# Reading a minibinder's interface, mutation by mutation

The starting design was an 81-residue helical minibinder, modelled against a transcription factor domain-containing protein from Penicillium digitatum, possibly just one domain of it.

Target sequence: MIVSIVSAMMRYCVMAQLHLAESEPQVPNPTFSLEIQTRRRVFWSAYALDRFISWIYHIPNNIIDEHISVEVIHFSITQH

Starting binder sequence: PSRLEIMFRILLILARIYIAAGGGKLSKKTKNQLKNVVDNMFDGMPSDAIKIAKKMKNSGKFSKDIEDLIDEVIKLLKMLQ

The binder laid its first two helices across a largely hydrophobic surface. Helix 1 met the target's I2, A48, L49, R51, F52 and W55. Helix 2 shared I2, F52 and W55 and extended to I56 and Y57, with hydrogen bonds from binder K31 to the backbone of target W55 and from binder D39 to target Y57.

All structures and outcomes here were computed, and none was tested in the laboratory. Each candidate carried mutations in the binder and was compared with the running best, initially the starting design.

## 1. Positions 8, 15 and 35

The first candidate changed F to R at position 8, A to S at 15 and K to L at 35. F8 had touched the target's L49, A15 its A48, L49 and F52, and K35 its I56 and Y57. The result was a large predicted loss, with no reliable placement of the binder. Putting polar groups against hydrophobic L49 may have been costly, but no single mutation could be blamed.

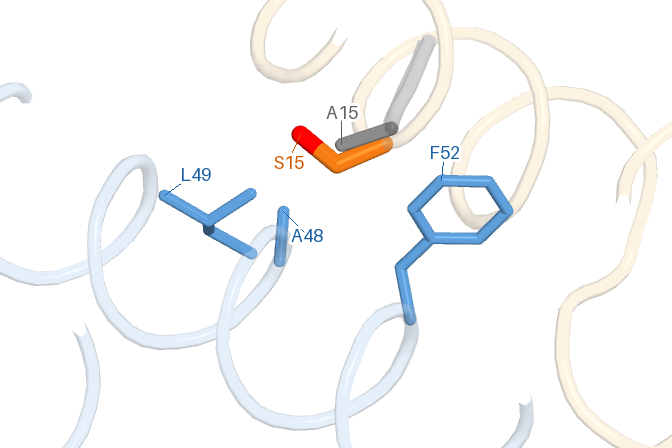
A to S at position 15, with the old side chain gray, the new one orange and target residues A48, L49 and F52 blue. Here and below, any dashes link polar atoms that lie close in one sampled model; the text counts only contacts that most of the models share.

## 2. Positions 34 and 42

Helix 2 received L to I at position 34, which lay against the target's F52 and W55, and F to L at 42, against its I2. This candidate ranked far worse, and its docking was uncertain. Both mutations preserved hydrophobicity, suggesting that shape mattered at one or both sites.

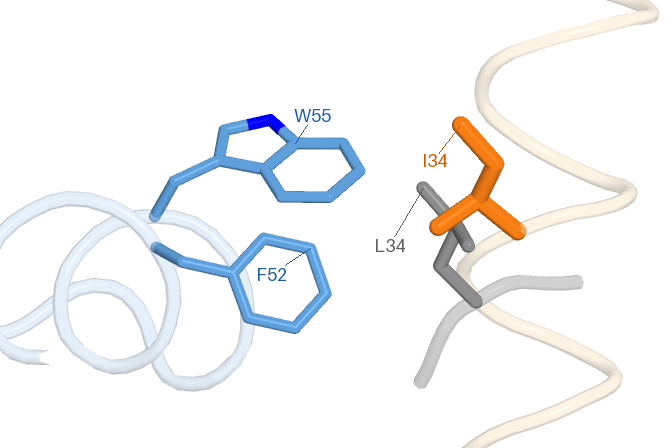
L to I at position 34, beside target F52 and W55.

## 3. Position 11

A single mutation, L to V at position 11, shortened a helix 1 side chain that touched target I2. It came out far behind in the prediction, without a dependable binding arrangement. In this design, the lost reach may have weakened an already tenuous fit.

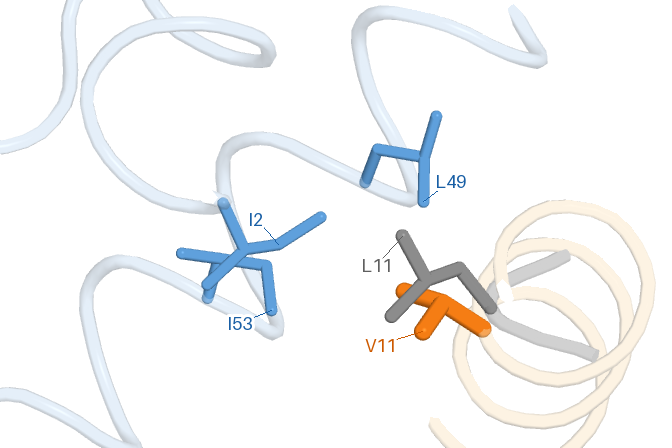
L to V at position 11, with target I2, L49 and I53.

## 4. Position 15

A to E at position 15 replaced the methyl group nestled among the target's A48, L49 and F52. The predicted loss was large, and the binder found no convincing position. Glutamate probably asked too much of a tight, nonpolar site, needing both extra room and water or a partner for its charge.

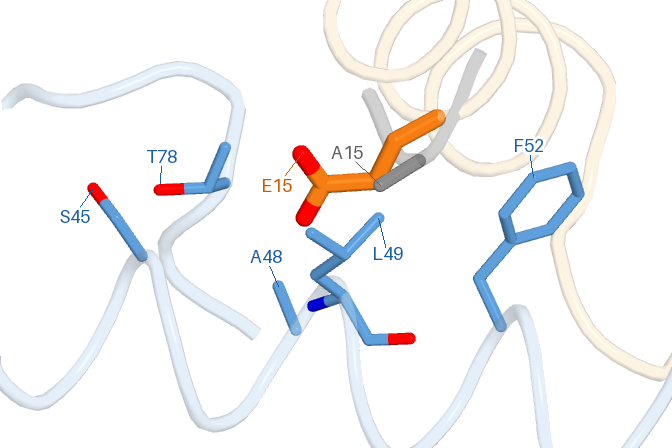
A to E at position 15, near target A48, L49 and F52.

## 5. Positions 11, 12 and 31

This candidate combined L to F at position 11, L to E at 12 and K to L at 31. The leucines had touched target I2 and L49 respectively, while K31 lay along target W55 and I56 and bonded to the W55 backbone. It ranked far worse, leaving the complex poorly defined. Added bulk, a charge beside L49 and the removal of a hydrogen bond donor were all plausible causes.

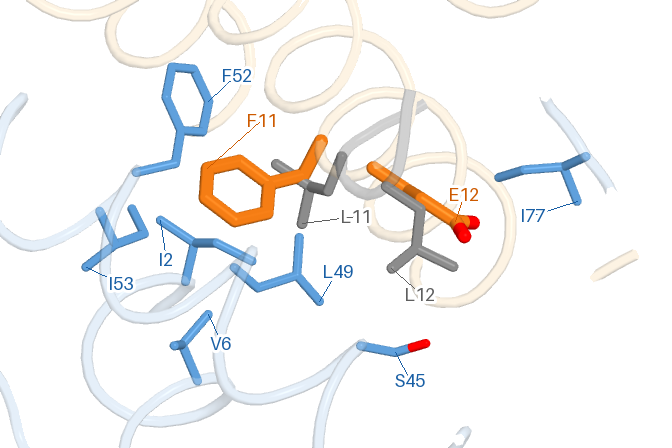
L to F at position 11 and L to E at 12, around target I2, L49 and F52.

## 6. Positions 8, 19 and 34

Next came F to L at position 8, I to M at 19 and L to F at 34. The old residues had met the target at L49, at A48, and at F52 and W55, respectively. The candidate came out ahead in the prediction and became the running best, carrying all three mutations forward.

L8 only grazed target L49, M19 reached target Y47, and F34 kept the F52 and W55 contacts. A phenyl ring offers a broad surface to aromatic neighbours, and flexible methionine can settle against a tyrosine. Either might have helped, though neither was tested alone.

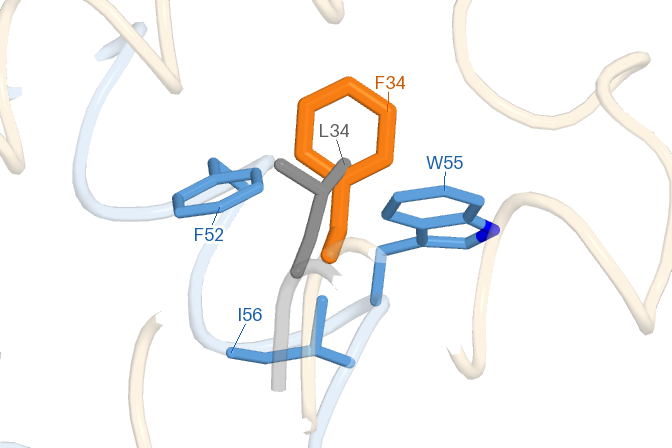
L to F at position 34, beside target F52, W55 and I56.

## 7. Positions 16, 19 and 38

Leucine went into three sites: R to L at position 16, M to L at 19 and V to L at 38. R16 had no consistent partner, M19 touched target Y47, and V38 sat against target F52 and I56. A large predicted loss followed.

L16 stayed unengaged, L19 met target A48 instead, and L38 kept only F52. Binder L11 gained target L49 and F52, but binder D39 lost its bond to Y57. The longer side chain at 38 may have displaced helix 2.

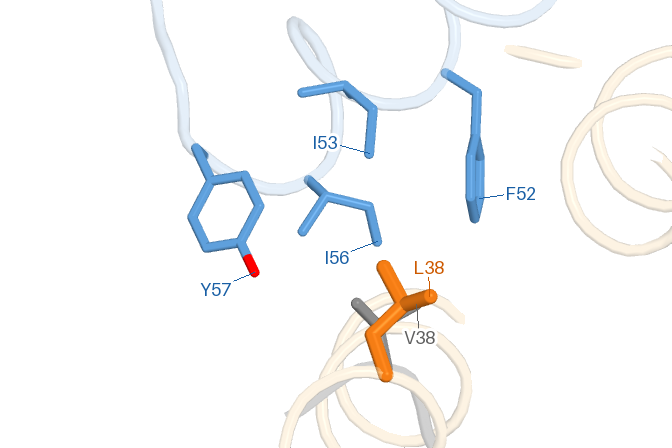
V to L at position 38, among target F52, I56 and Y57.

## 8. Positions 14, 34 and 39

The mutations were L to R at position 14, F to E at 34 and D to E at 39. L14 and F34 had both touched target F52, F34 also met W55, and D39 bonded to target Y57. The candidate ranked far worse.

R14 and E34 retained their neighbours, but E39 merely brushed Y57, and binder M19 and V38 lost target Y47 and I56 respectively. Staying in contact was evidently not enough, perhaps because charged groups pay to shed water against an aromatic patch.

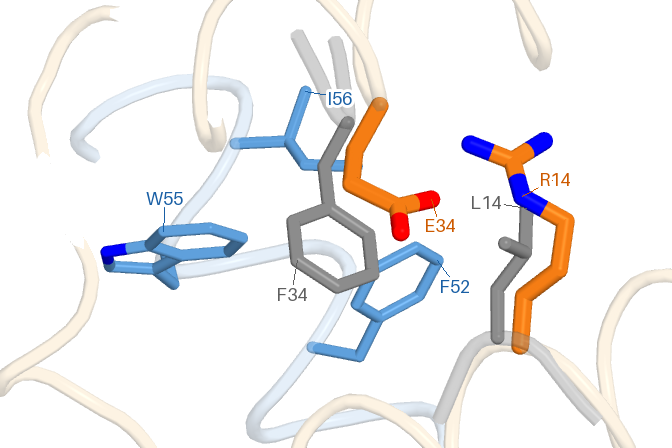
F to E at position 34 and L to R at 14, by target F52 and W55.

## 9. Positions 7 and 16

M to Q at position 7 and R to N at 16 altered helix 1 residues with no persistent target contact. The pair gave a predicted gain and joined the running best.

Q7 remained free of the target, and N16 lightly touched target A48. These contacts did not explain the gain. In the resulting model, binder L11 met the target's L49, F52 and I53 as well as I2.

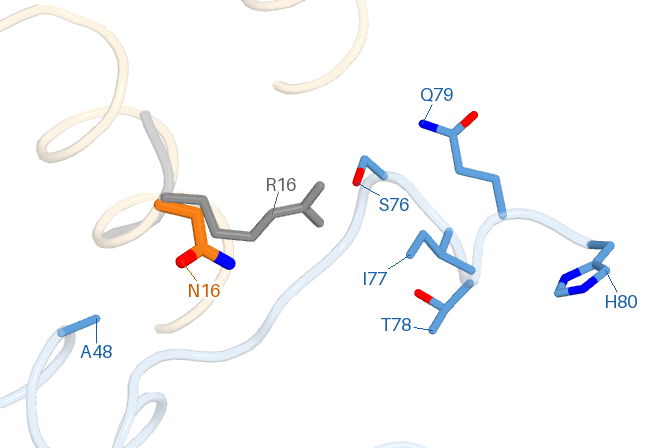
R to N at position 16, with target A48 and the stretch from S76 to H80.

## 10. Positions 11, 18 and 42

This candidate made L to F at position 11, Y to D at 18 and F to I at 42. L11 occupied the hydrophobic site just described, Y18 spanned the target's R51, F52 and W55, and F42 touched its I2. It fell far behind in the prediction, with no trustworthy docking. Aspartate could not supply tyrosine's broad surface, although either other mutation might also have been responsible.

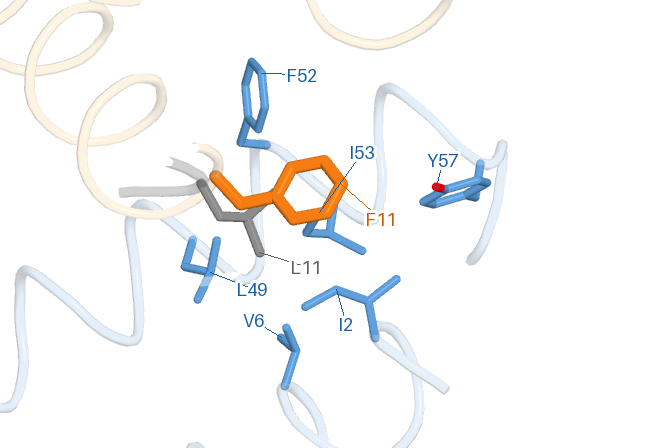
L to F at position 11, facing target I2, L49, F52 and I53.

## 11. Positions 12 and 15

Two side chains grew: L to F at position 12, which touched target S45 and L49, and A to M at 15, among target A48, L49 and F52. The outcome was a large predicted loss.

M15 kept those neighbours, but F12 disengaged. Binder Y18 lost target R51, and binder V38 lost F52 and I56. The added bulk plausibly propped the binder away from the surface.

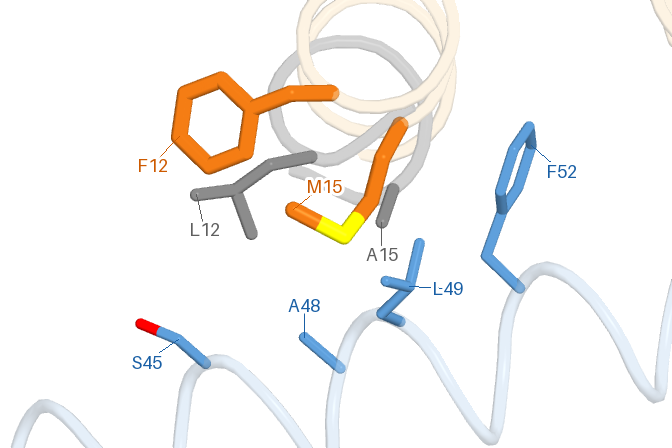
A to M at position 15 and L to F at 12, by target S45, A48, L49 and F52.

## 12. Positions 4 and 11

L to I at position 4, in faint contact with target I5, accompanied L to Y at 11, among target I2, L49, F52 and I53. The candidate ranked far worse and could not be placed with confidence. Tyrosine was the likelier cause, bringing a large ring and a hydroxyl into a nonpolar site.

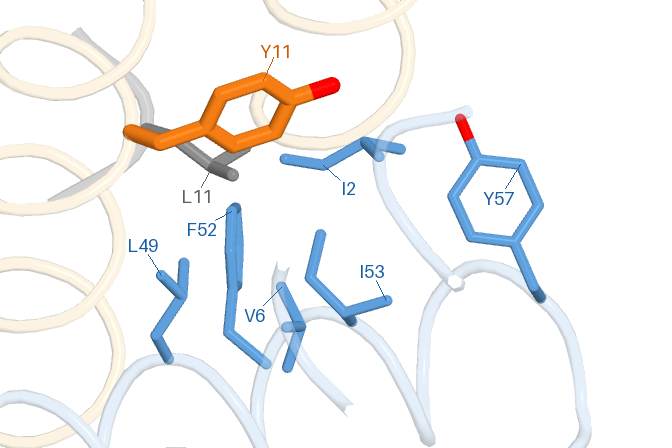
L to Y at position 11, facing target I2, L49, F52 and I53.

## 13. Positions 11 and 14

Here L to I at position 11 was paired with L to W at 14. Both leucines had touched target F52, with L11 also meeting I2, L49 and I53. The prediction put this candidate far behind and left its orientation unresolved. Tryptophan may have crowded F52, but isoleucine's contribution was unknown.

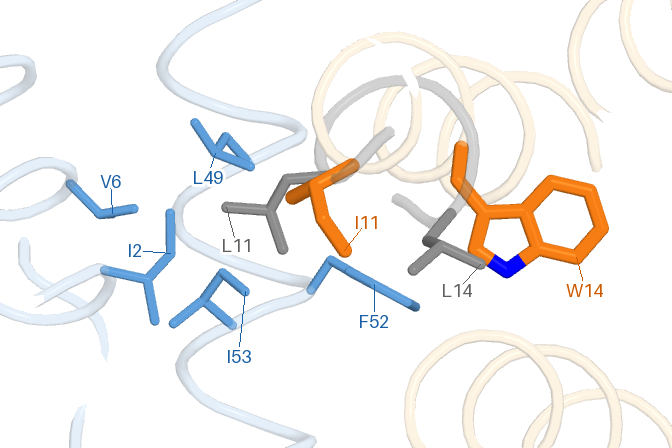
L to I at position 11 and L to W at 14, near target I2, L49, F52 and I53.

## 14. Position 31

K to V at position 31 replaced a lysine that lay along target W55 and I56 and, in the running best, bonded to both the W55 backbone and target H58. This alone produced a large predicted loss.

V31 touched only W55, and binder K35 lost target I56. Lysine seemed to do two jobs, covering hydrophobic surface with its carbon chain and donating hydrogen bonds from its tip. Valine is too short for the first and incapable of the second.

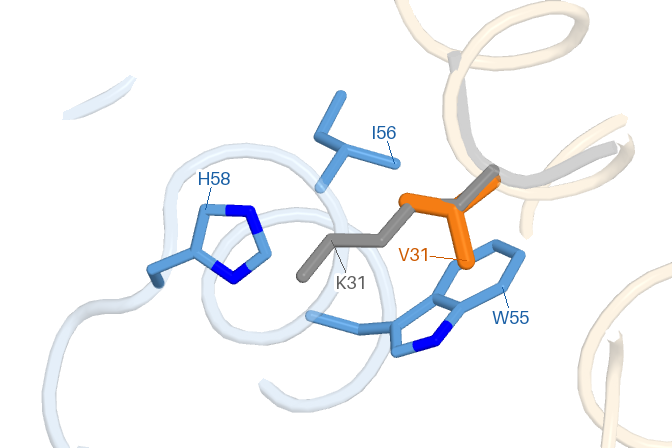
K to V at position 31, with target W55, I56 and H58.

## 15. Positions 15 and 19

A to L at position 15 came with M to L at 19. A15 sat among target A48, L49 and F52, while M19 by then only skimmed target Y47 and A48. The candidate ranked far worse.

L15 kept its neighbours and L19 drifted out of contact. Binder L12, Y18 and V38 lost target L49, R51 and F52 respectively. The resemblance to candidate 11 suggested that even hydrophobic bulk at 15 acted as a wedge.

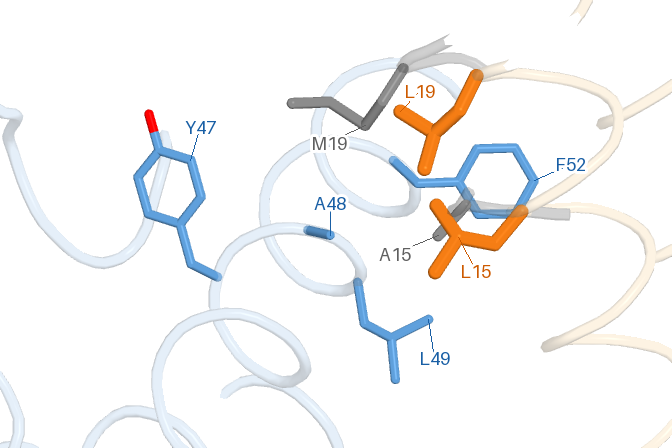
A to L at position 15 and M to L at 19, by target Y47, A48, L49 and F52.

## 16. Positions 14, 18 and 42

The mutations were L to T at position 14, Y to L at 18 and F to Y at 42. The old residues had covered the target's F52, its R51, F52 and W55, and its I2, respectively. The predicted loss was large, with no credible bound arrangement. Shrinking two side chains over F52 may have left too little cover, and the new hydroxyl at 42 might have added to the cost.

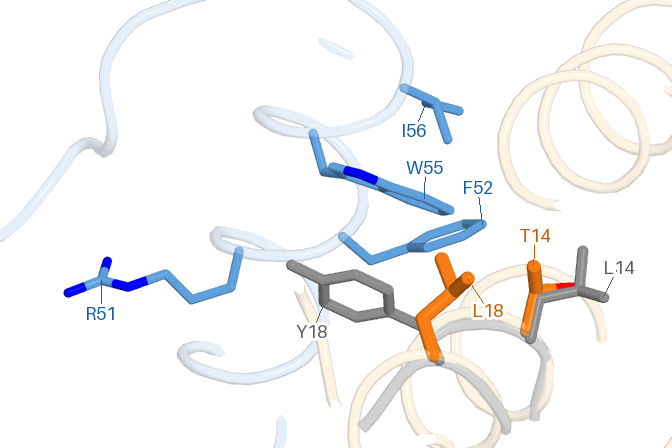
Y to L at position 18 and L to T at 14, laid onto the earlier design's pose, with target R51, F52 and W55.

## 17. Position 42

F to I at position 42, against target I2, was now made alone. It came out far behind in the prediction.

I42 still touched I2, yet binder Y18 lost target R51 some distance away. The phenyl ring may have helped set the binder's overall seating, though the contacts only partly explained so large an effect.

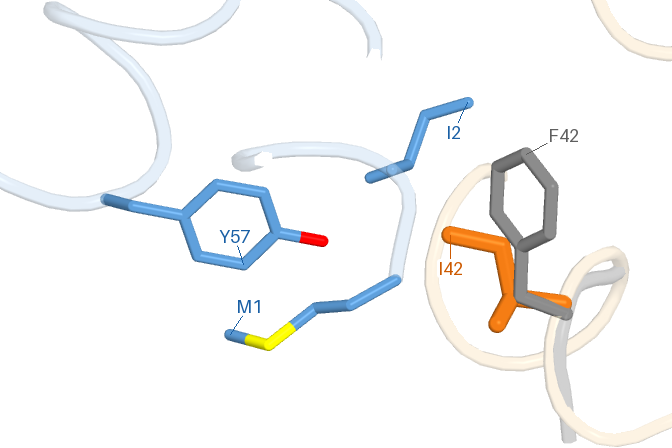
F to I at position 42, with target M1, I2 and Y57.

## 18. Positions 31 and 42

K to L at position 31 replaced the lysine that touched target W55 and I56 and bonded to W55 and H58, while F to M at 42 replaced the ring against target I2. The candidate ranked far worse.

L31 preserved the W55 and I56 contacts without the hydrogen bonds. M42 left the target, and binder V38 lost I56. Both positions had proved sensitive alone, so either could have caused the loss.

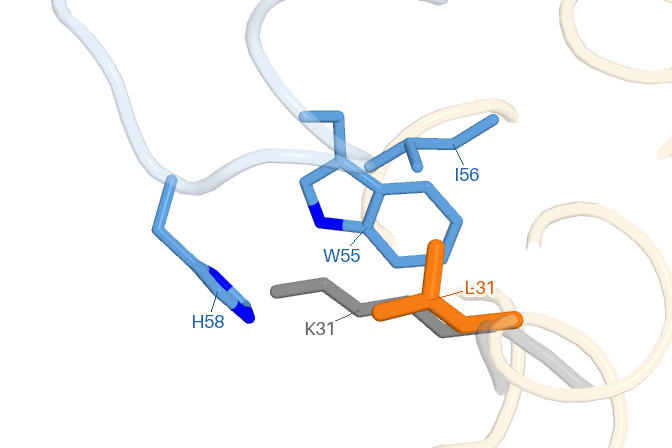
K to L at position 31, with target W55, I56 and H58.

## 19. Position 11

L to V at position 11 repeated the mutation of candidate 3, this time where leucine met target I2, L49, F52 and I53. It gave a predicted gain and became the running best.

V11 kept all those partners, and binder L8 gained contact with target I5. With the intervening mutations in place, helix 1 may have sat close enough for a smaller side chain to fit more comfortably. The same mutation had opposite predicted effects in two backgrounds.

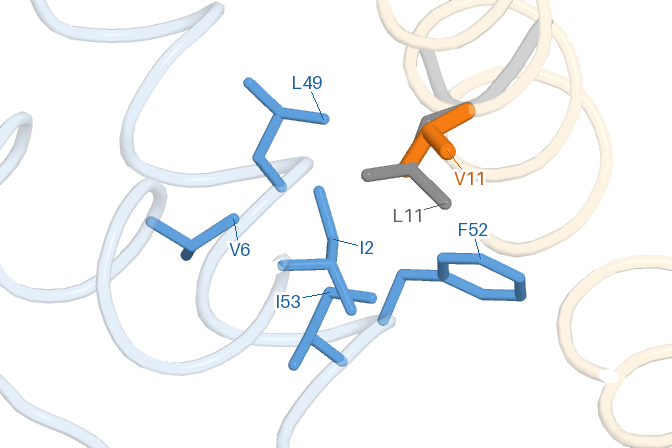
L to V at position 11, facing target I2, L49, F52 and I53.

## The final design and what the target wants

Candidate 19 was the best overall and ranked far better than the start, with a confidently predicted interface. It carried M to Q at position 7, F to L at 8, L to V at 11, R to N at 16, I to M at 19 and L to F at 34.

Final binder sequence: PSRLEIQLRIVLILANIYMAAGGGKLSKKTKNQFKNVVDNMFDGMPSDAIKIAKKMKNSGKFSKDIEDLIDEVIKLLKMLQ

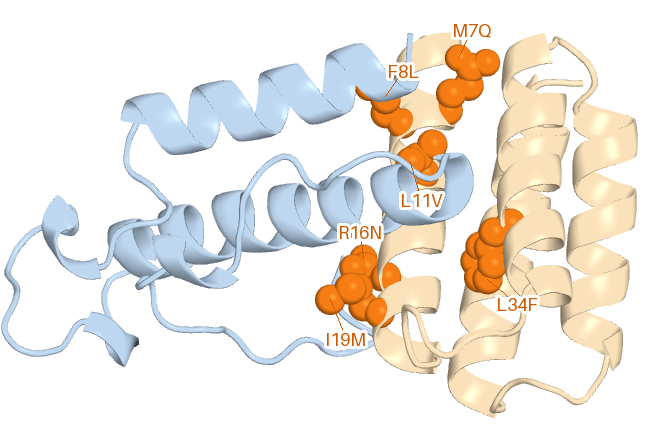
The final complex, with the target pale blue, the binder pale orange and side chains that differ from the start as orange spheres.

The predictions favored close hydrophobic cover of the target's L49, F52, W55 and I56. On binder helix 1, that meant alanine at 15, leucines at 12 and 14, and tyrosine at 18 across target R51, F52 and W55. Position 11 suited a compact aliphatic residue, with valine preferred only in the later background. On helix 2, the favored design had F34 against target F52 and W55 and V38 against F52 and I56, although most of these residues were varied only in combination.

At the edges, single mutations supported lysine at binder position 31, bonded to the target's W55 backbone, and phenylalanine at 42, against target M1 and I2. Binder D39 kept its bond to target Y57, while L8, M19 and D65 met target I5, Y47 and I77 respectively.

The predictions disfavored candidates with anything larger than alanine at 15, an aromatic ring at 11, or new charges against the hydrophobic patch. Even conservative swaps could rank far worse, so each needed judging in the design that would carry it.